Engineer: The target is a nucleoside 2-deoxyribosyltransferase from Candidatus Pacearchaeota: MKQPWIFKMDEKIFIGQAVTGCDFEKIKKESLEIINLLKEKGYHPYCTLCEADSFQSKTKKEKFKHAFNLIDKNDVFLAIVRNENKSEGMLIEIGYSLAKNKRIILMINKNVKNTYLPEMFDETIQFKDSEDLIDKIKELRLKW

The starting design is a 78-residue minibinder: SKSIAELEREIARLEREIDRLAKEYDRLREEKKKHPVGSPKWKELTKQVKRIQKQLNKLMDRWEEAVEELEEAKARAQ

Backbone model:
């Protein structure tokens, strides 16, 4: 008997996260691990931190046009909030995704208090640290 | 431990309930599209979606356990 939810483990995922004022190398390593875990589950993750250098040199307007196009084509917007720094770029992408009525999952560090973001999402997952974030990704179901 | 027949009936029941709730989840998400983000109706529908997601995740957890138990029961019967 085939499980009904296994056939839906191929969702396309746009990952949005703030990197401004953060340890970039640490976040990049973690993001690559998250991408690999999601791929192992059958999903199709996208994260701008893993794009080629030519993408990184684009203007902000060009980056947003590209991000909006990808959000349009993806099934899920996965927002990762690790600290109180919620960059303008991430907030613009969240706003666009909400306006397009995308399925939006917020993964937020339990210590982040100064935000109303959880009120804007119908799916919120708290994590306490990097290890717990990875554990939560391992358990993630995107069909519901 | 439950028998193969009992597990098969439970799995079938879980799959029917998951299908019913998944359809309700889809209906609620389509209804949310009709309301401005952050509006009272949107917030109400968001709470309903969260409740259905919690129910679906609980059923999926039990479904996974029951499937494993069934596989073990079938292995013991061989």

How does it sit?

Analyst: It has two helices joined by a loop, and it finds no reliable placement on the target. All structures and outcomes here are computed, so every statement about binding is a prediction, not a measurement. Each variant is compared with the reference, the best design so far.

Engineer: What does Arg29Val do in the binder's first helix?

Analyst: With the starting pose unsettled, Arg29 has no known partner. The swap is disfavored by the calculation. Valine leaves the placement uncertain, so no contact explains the result.

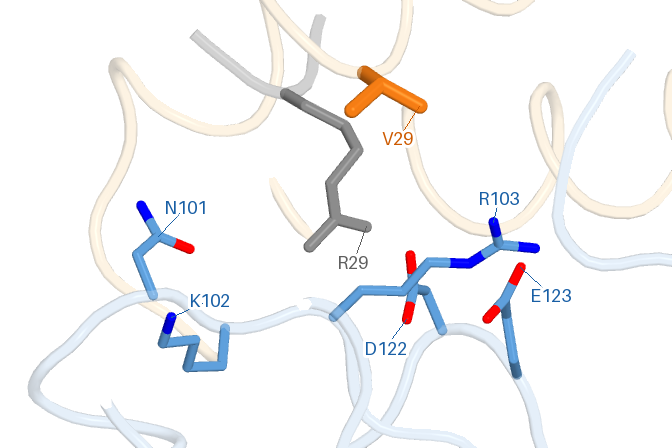
Arg29Val near target Arg103 and Asp122, with the old side chain gray, the new one orange and target residues blue. Only one of the repeated predictions is pictured each time, with dashes for its possible hydrogen bonds; some don't hold up in repeat predictions, and the text doesn't count them.

Engineer: And Glu15Asp/Glu64His, one swap in each helix?

Analyst: Neither glutamate has a contact we can trust. The pair underperforms in silico. The pose stays unresolved, and the effects of shortening one acid and replacing the other can't be separated.

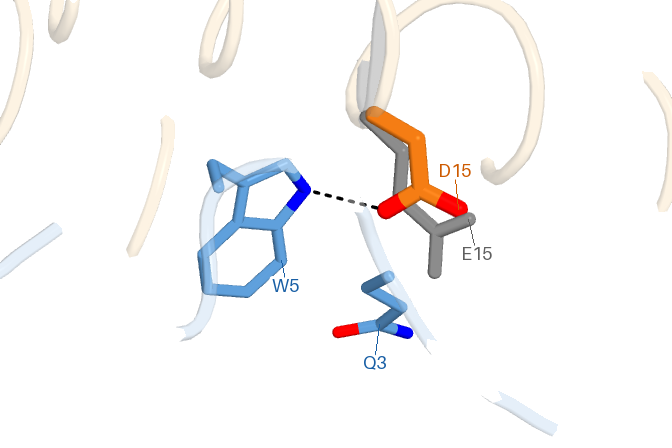
Glu15Asp near target Gln3 and Trp5, with the old binder laid onto the new pose.

Engineer: What about Ile18Met/Arg29Tyr?

Analyst: Both sit in the first helix, without established partners. Together they are predicted to be harmful. The binder still doesn't settle, and either swap could be responsible.

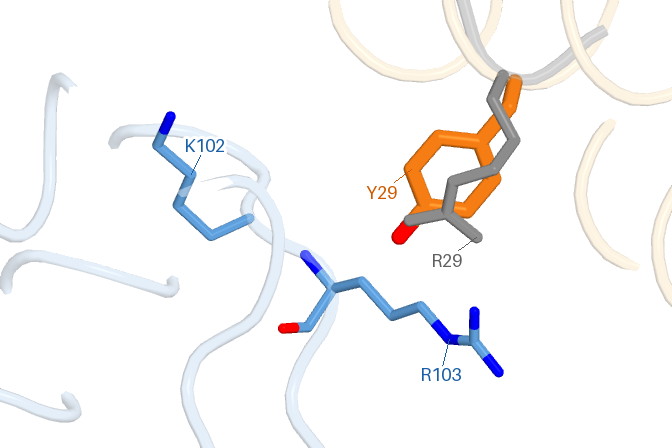
Arg29Tyr near target Lys102 and Arg103, with the old binder laid onto the new pose.

Engineer: Lys50Glu reverses a charge in the second helix. How does it fare?

Analyst: Lys50 has no dependable contact in this reference. The reversal is expected to reduce affinity. Glutamate yields no trustworthy pose either, so the cause is open.

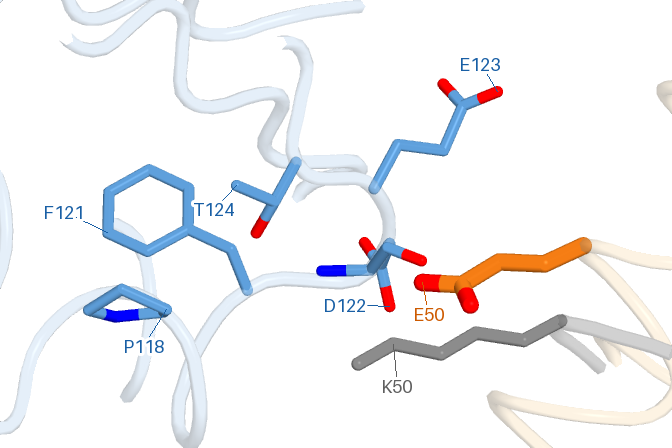
Lys50Glu with target Pro118, Phe121 and Asp122.

Engineer: What happens with Arg29Met?

Analyst: It replaces the same unplaced arginine, and the calculation disfavors it. A flexible, nonpolar chain here doesn't settle the binder any more than valine does.

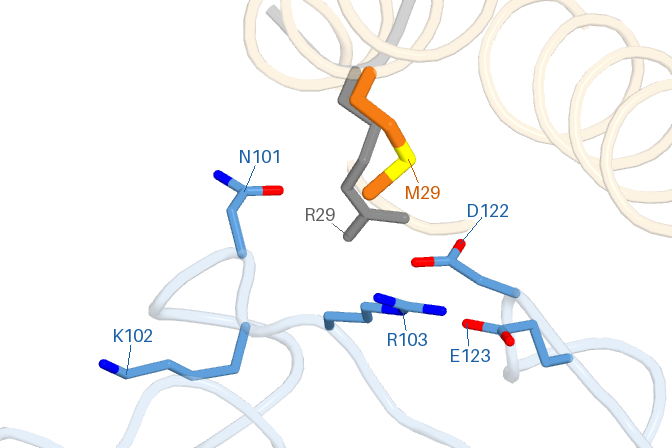
Arg29Met beside target Lys102, Arg103 and Asp122.

Engineer: And Asp61Glu, in the second helix?

Analyst: Asp61 has no assignable partner at this stage. The swap is predicted to be harmless, with no real gain, so the starting design remains the reference. The longer acid makes no lasting contact with the target.

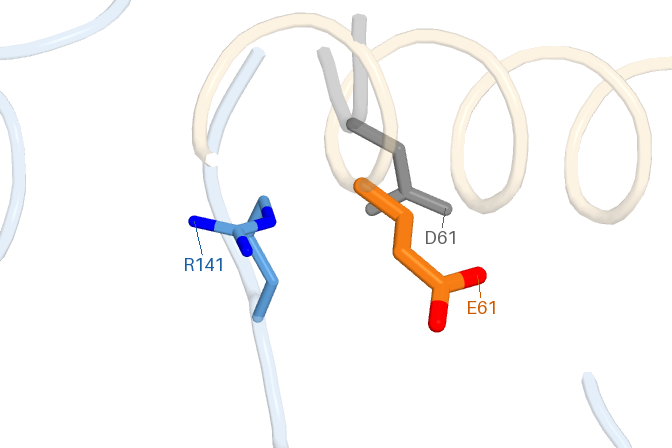
Asp61Glu near target Arg141.

Engineer: What does Arg29Phe do?

Analyst: Again the starting point is an arginine with no defined contact. This variant outperforms in silico and becomes the reference. The binder now has a credible pose, with Phe29 resting against target Arg103. A flat, nonpolar ring can lie along an arginine side chain, which may supply a foothold that valine and methionine don't.

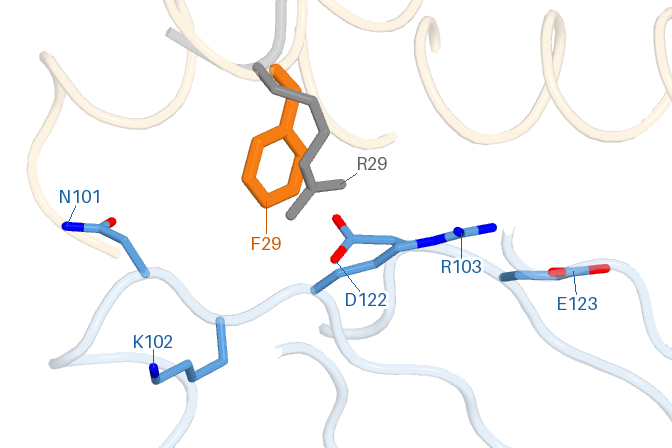
Arg29Phe with target Arg103, Asp122 and their neighbors.

Engineer: With Phe29 in place, how does Lys50His/Gln53Arg compare?

Analyst: In the second helix, Lys50 hydrogen-bonds to the backbone of target Pro118 and Phe121 and leans on Asp122. Gln53 hydrogen-bonds to target Arg103 and lies against Glu123 and Trp144. The double swap is predicted to be harmful, and the pose becomes uncertain again. Histidine may not reach the backbone, or the new arginine may repel Arg103, but neither is tested alone.

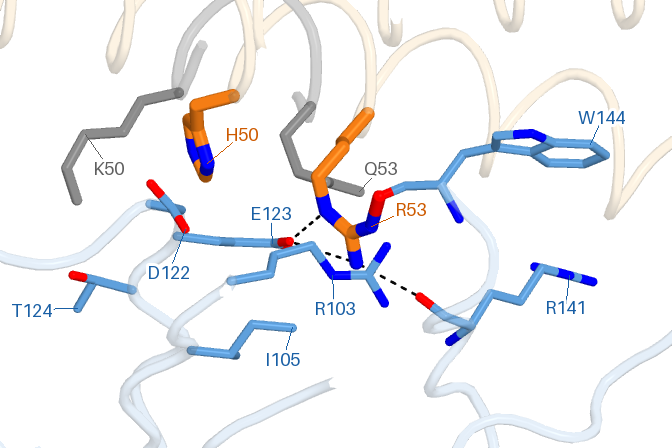
Lys50His/Gln53Arg with target Arg103, Asp122, Glu123 and Trp144.

Engineer: What about Tyr25Arg, in the first helix?

Analyst: Tyr25 hydrogen-bonds to target Arg103. Its replacement is favored by the calculation and is carried forward. Arg25 lies against target Trp144, which also gains contact with binder Phe29 and Val49 and a hydrogen bond from Gln53. Binder Ala22 loses Trp144, and the bonds from Lys50 to Phe121 and from Gln53 to Arg103 disappear. Arginine pairs well with an aromatic face, and the regrouping around the tryptophan probably outweighs those losses.

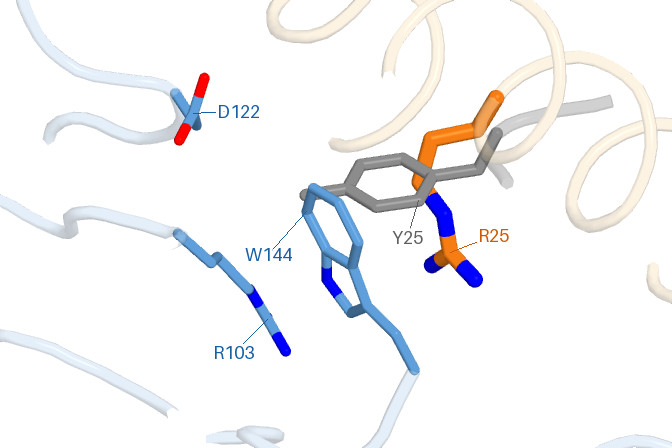
Tyr25Arg among target Arg103, Asp122 and Trp144.

Engineer: How does His35Tyr/Lys50Gln fare?

Analyst: His35, in the binder's loop, has no stable target contact. Lys50 now hydrogen-bonds to target Thr124 and the Pro118 backbone, and touches Asp122. The pair is expected to enhance affinity greatly and joins the reference. Tyr35 also stays clear of the target, while Gln50 gives up Thr124, keeps Asp122 and bonds to the backbone of both Pro118 and Phe121. A neutral amide can donate and accept hydrogen bonds, which may suit this exposed backbone. That makes Gln50 the likelier contributor, though no variant isolates it.

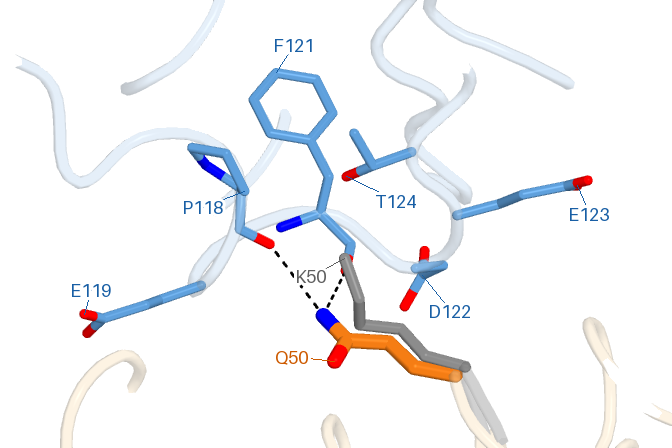
Lys50Gln with target Pro118, Phe121, Asp122 and Thr124.

Engineer: And Asp26Asn?

Analyst: Asp26, in the first helix, only grazes target Trp144. The swap is neutral in silico and isn't kept. Asparagine brushes the same residue just as lightly, suggesting that charge matters little at this edge.

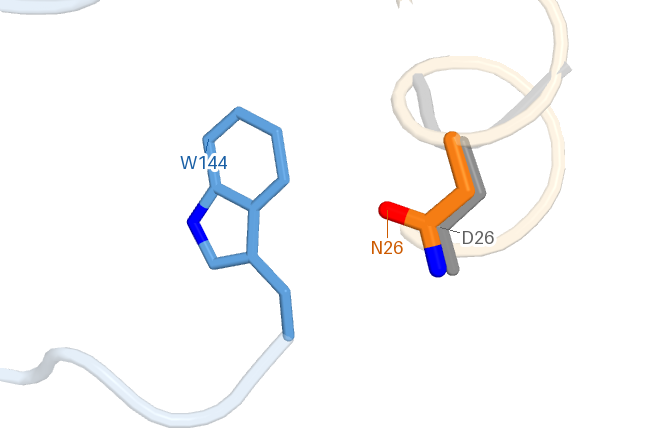
Asp26Asn next to target Trp144.

Engineer: What follows from Phe29Tyr/Trp63Val?

Analyst: Phe29 nestles against target Arg103, Asp122 and Trp144, while Trp63, in the second helix, covers Gln3, Trp5 and Ile6. The calculation strongly disfavors this variant. Tyr29 adds hydrogen bonds to the backbone of Asn101, Lys102 and Arg103 but loses Trp144, and Val63 retains only Trp5. Binder Met60 picks up Trp144, Glu15 loses its bond to target Gln3, and Arg25 comes near the like-charged Arg103. Lost aromatic packing plausibly outweighs the new bonds, though the blame can't be divided between the swaps.

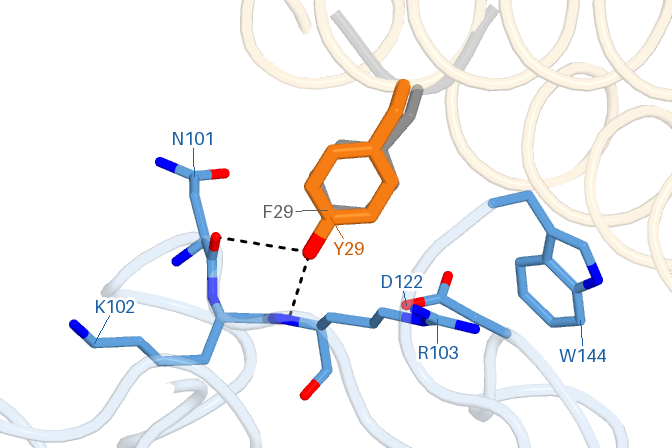
Phe29Tyr with target Asn101, Lys102, Arg103, Asp122 and Trp144.

Engineer: What about Gln53Ile?

Analyst: In the current reference, Gln53 rests on target Glu123. The variant underperforms in silico. Ile53 touches both Asp122 and Glu123, and binder Ala22 and Val49 gain contacts with Trp144 and Asp122 respectively. However, Phe29 trades Asp122 and Trp144 for Lys102, and the Glu15 bond to Gln3 goes. A branched, nonpolar side chain probably suits these acids poorly and may dislodge the phenylalanine.

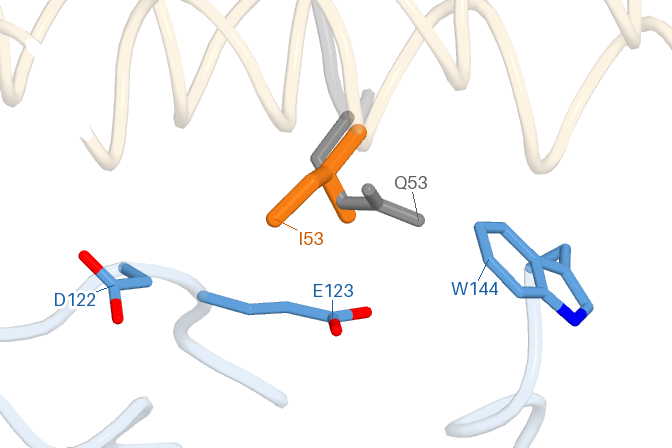
Gln53Ile with target Asp122, Glu123 and Trp144.

Engineer: Phe29Arg restores the original residue. What does it do in this setting?

Analyst: It removes the ring that contacts target Arg103, Asp122 and Trp144, and it is expected to reduce affinity. Arg29 still touches Arg103, forms a salt bridge with Asp122 and hydrogen-bonds to the backbone of Asn101 and Lys102, but it misses Trp144. Binder Val49 gains Asp122 and Met60 gains Trp144, while Arg25 again approaches Arg103. The added polar contacts apparently don't repay the lost ring and the crowding of positive charge.

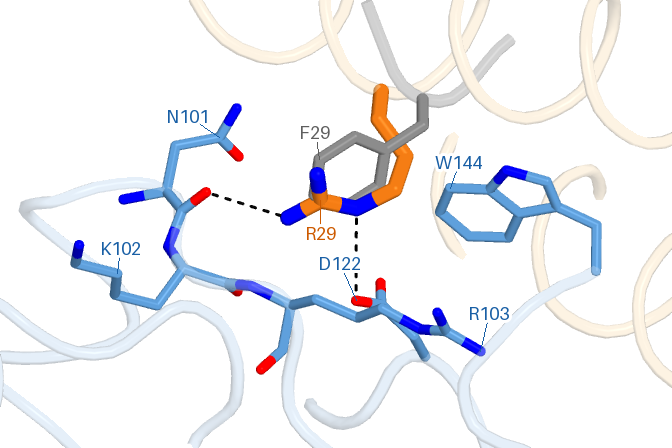
Phe29Arg with target Asn101, Lys102, Arg103, Asp122 and Trp144.

Engineer: How about Met60Glu/Val67Asp, both in the second helix?

Analyst: Met60 lies against target Trp5 and Arg141, and Val67 has no regular partner. The pair is predicted to be harmless but no better, so the reference stands. Glu60 keeps both contacts and adds a salt bridge to Arg141, Asp67 stays off the target, and Glu15 loses its bond to Gln3. The cost of partly burying a charge may offset the new bridge.

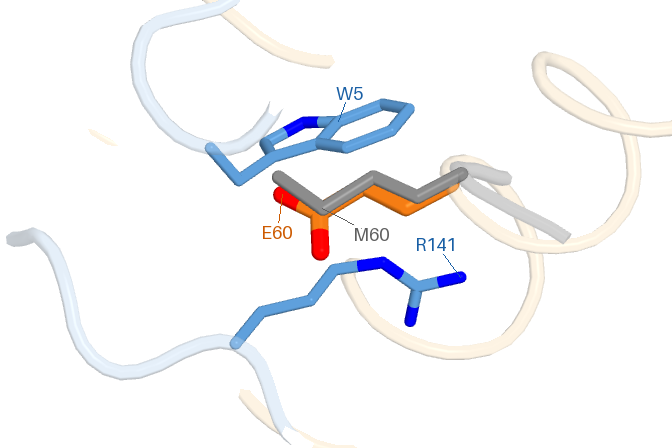
Met60Glu beside target Trp5 and Arg141.

Engineer: And Met60Leu/Glu64Gly?

Analyst: Besides Met60's contacts with Trp5 and Arg141, this involves Glu64's salt bridge to that same target arginine. The combination is disfavored by the calculation. Leu60 touches only Arg141, and Gly64 holds nothing. The shorter reach of leucine, the missing bridge and glycine's tendency to loosen helices could each contribute.

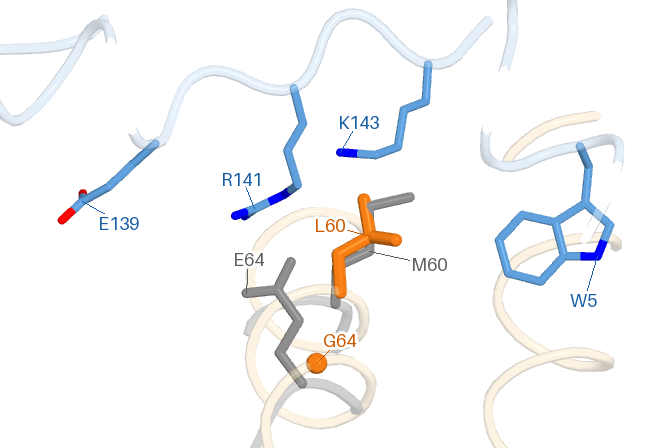
Met60Leu/Glu64Gly near target Trp5 and Arg141.

Engineer: What does Trp42Leu do?

Analyst: Trp42, early in the second helix, sits against target Leu98 and Met120. The swap is predicted to be severely harmful. Leu42 makes no persistent contact, and the pose shifts. Binder Ile18 moves from Trp5 to Trp144, Met60 also meets Trp144, Arg25 leaves it and nears Arg103, and Glu15 loses Gln3. Leucine seems too small to reach this hydrophobic patch, which likely holds the binder in register.

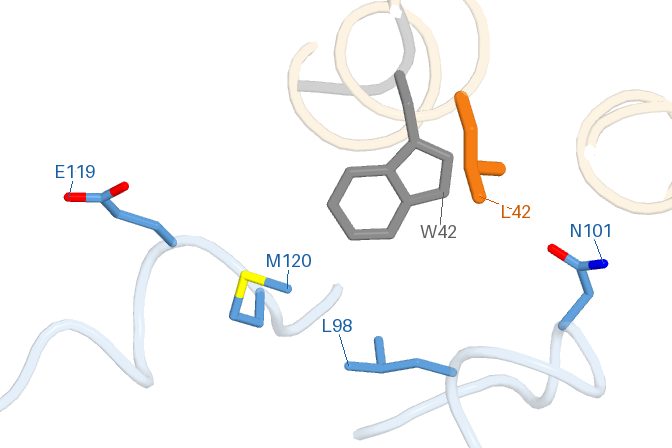
Trp42Leu with target Leu98 and Met120.

Engineer: Which design comes out best overall?

Analyst: The one carrying Tyr25Arg/Arg29Phe/His35Tyr/Lys50Gln. It far outperforms the start in silico, and its interface is predicted with confidence. Its sequence is: SKSIAELEREIARLEREIDRLAKERDRLFEEKKKYPVGSPKWKELTKQVQRIQKQLNKLMDRWEEAVEELEEAKARAQ

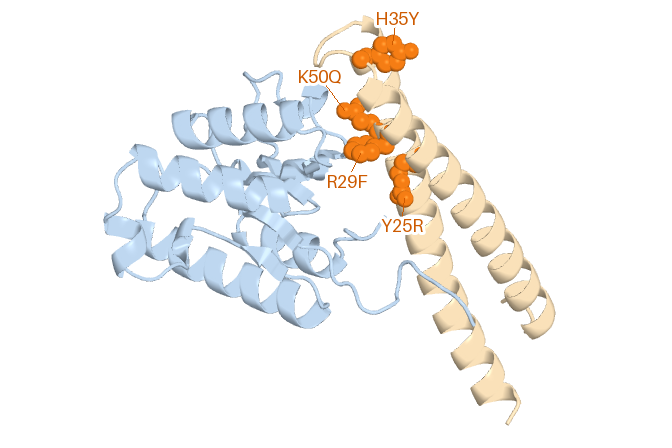
The final complex, with the target pale blue, the binder pale orange and side chains that differ from the start as orange spheres.

Engineer: So what does this target want from a binder?

Analyst: The predictions favor aromatic anchors spread along the interface. Binder Trp42 covers target Leu98 and Met120, with Val37 also on Leu98. Phe29 meets Arg103, Asp122 and Trp144, and Arg25 adds to the packing on Trp144. Trp63 covers the target's Trp5 region alongside Ile18 and Met60, although it is only swapped as part of a pair.

Between the anchors, they favor polar side chains: Gln50 for the backbone of Pro118 and Phe121, and Gln53 beside Glu123. The final model also has binder Asn57 hydrogen-bonding to Glu123 and Glu15 to Gln3, Lys32 pairing with Asp122, and Asp61 and Glu64 with Arg141. Position 26 tolerates asparagine, and position 60 appears to accept glutamate.

The predictions argue against shrinking the tryptophans, putting isoleucine at 53, or giving up phenylalanine at 29, even for extra hydrogen bonds or a salt bridge.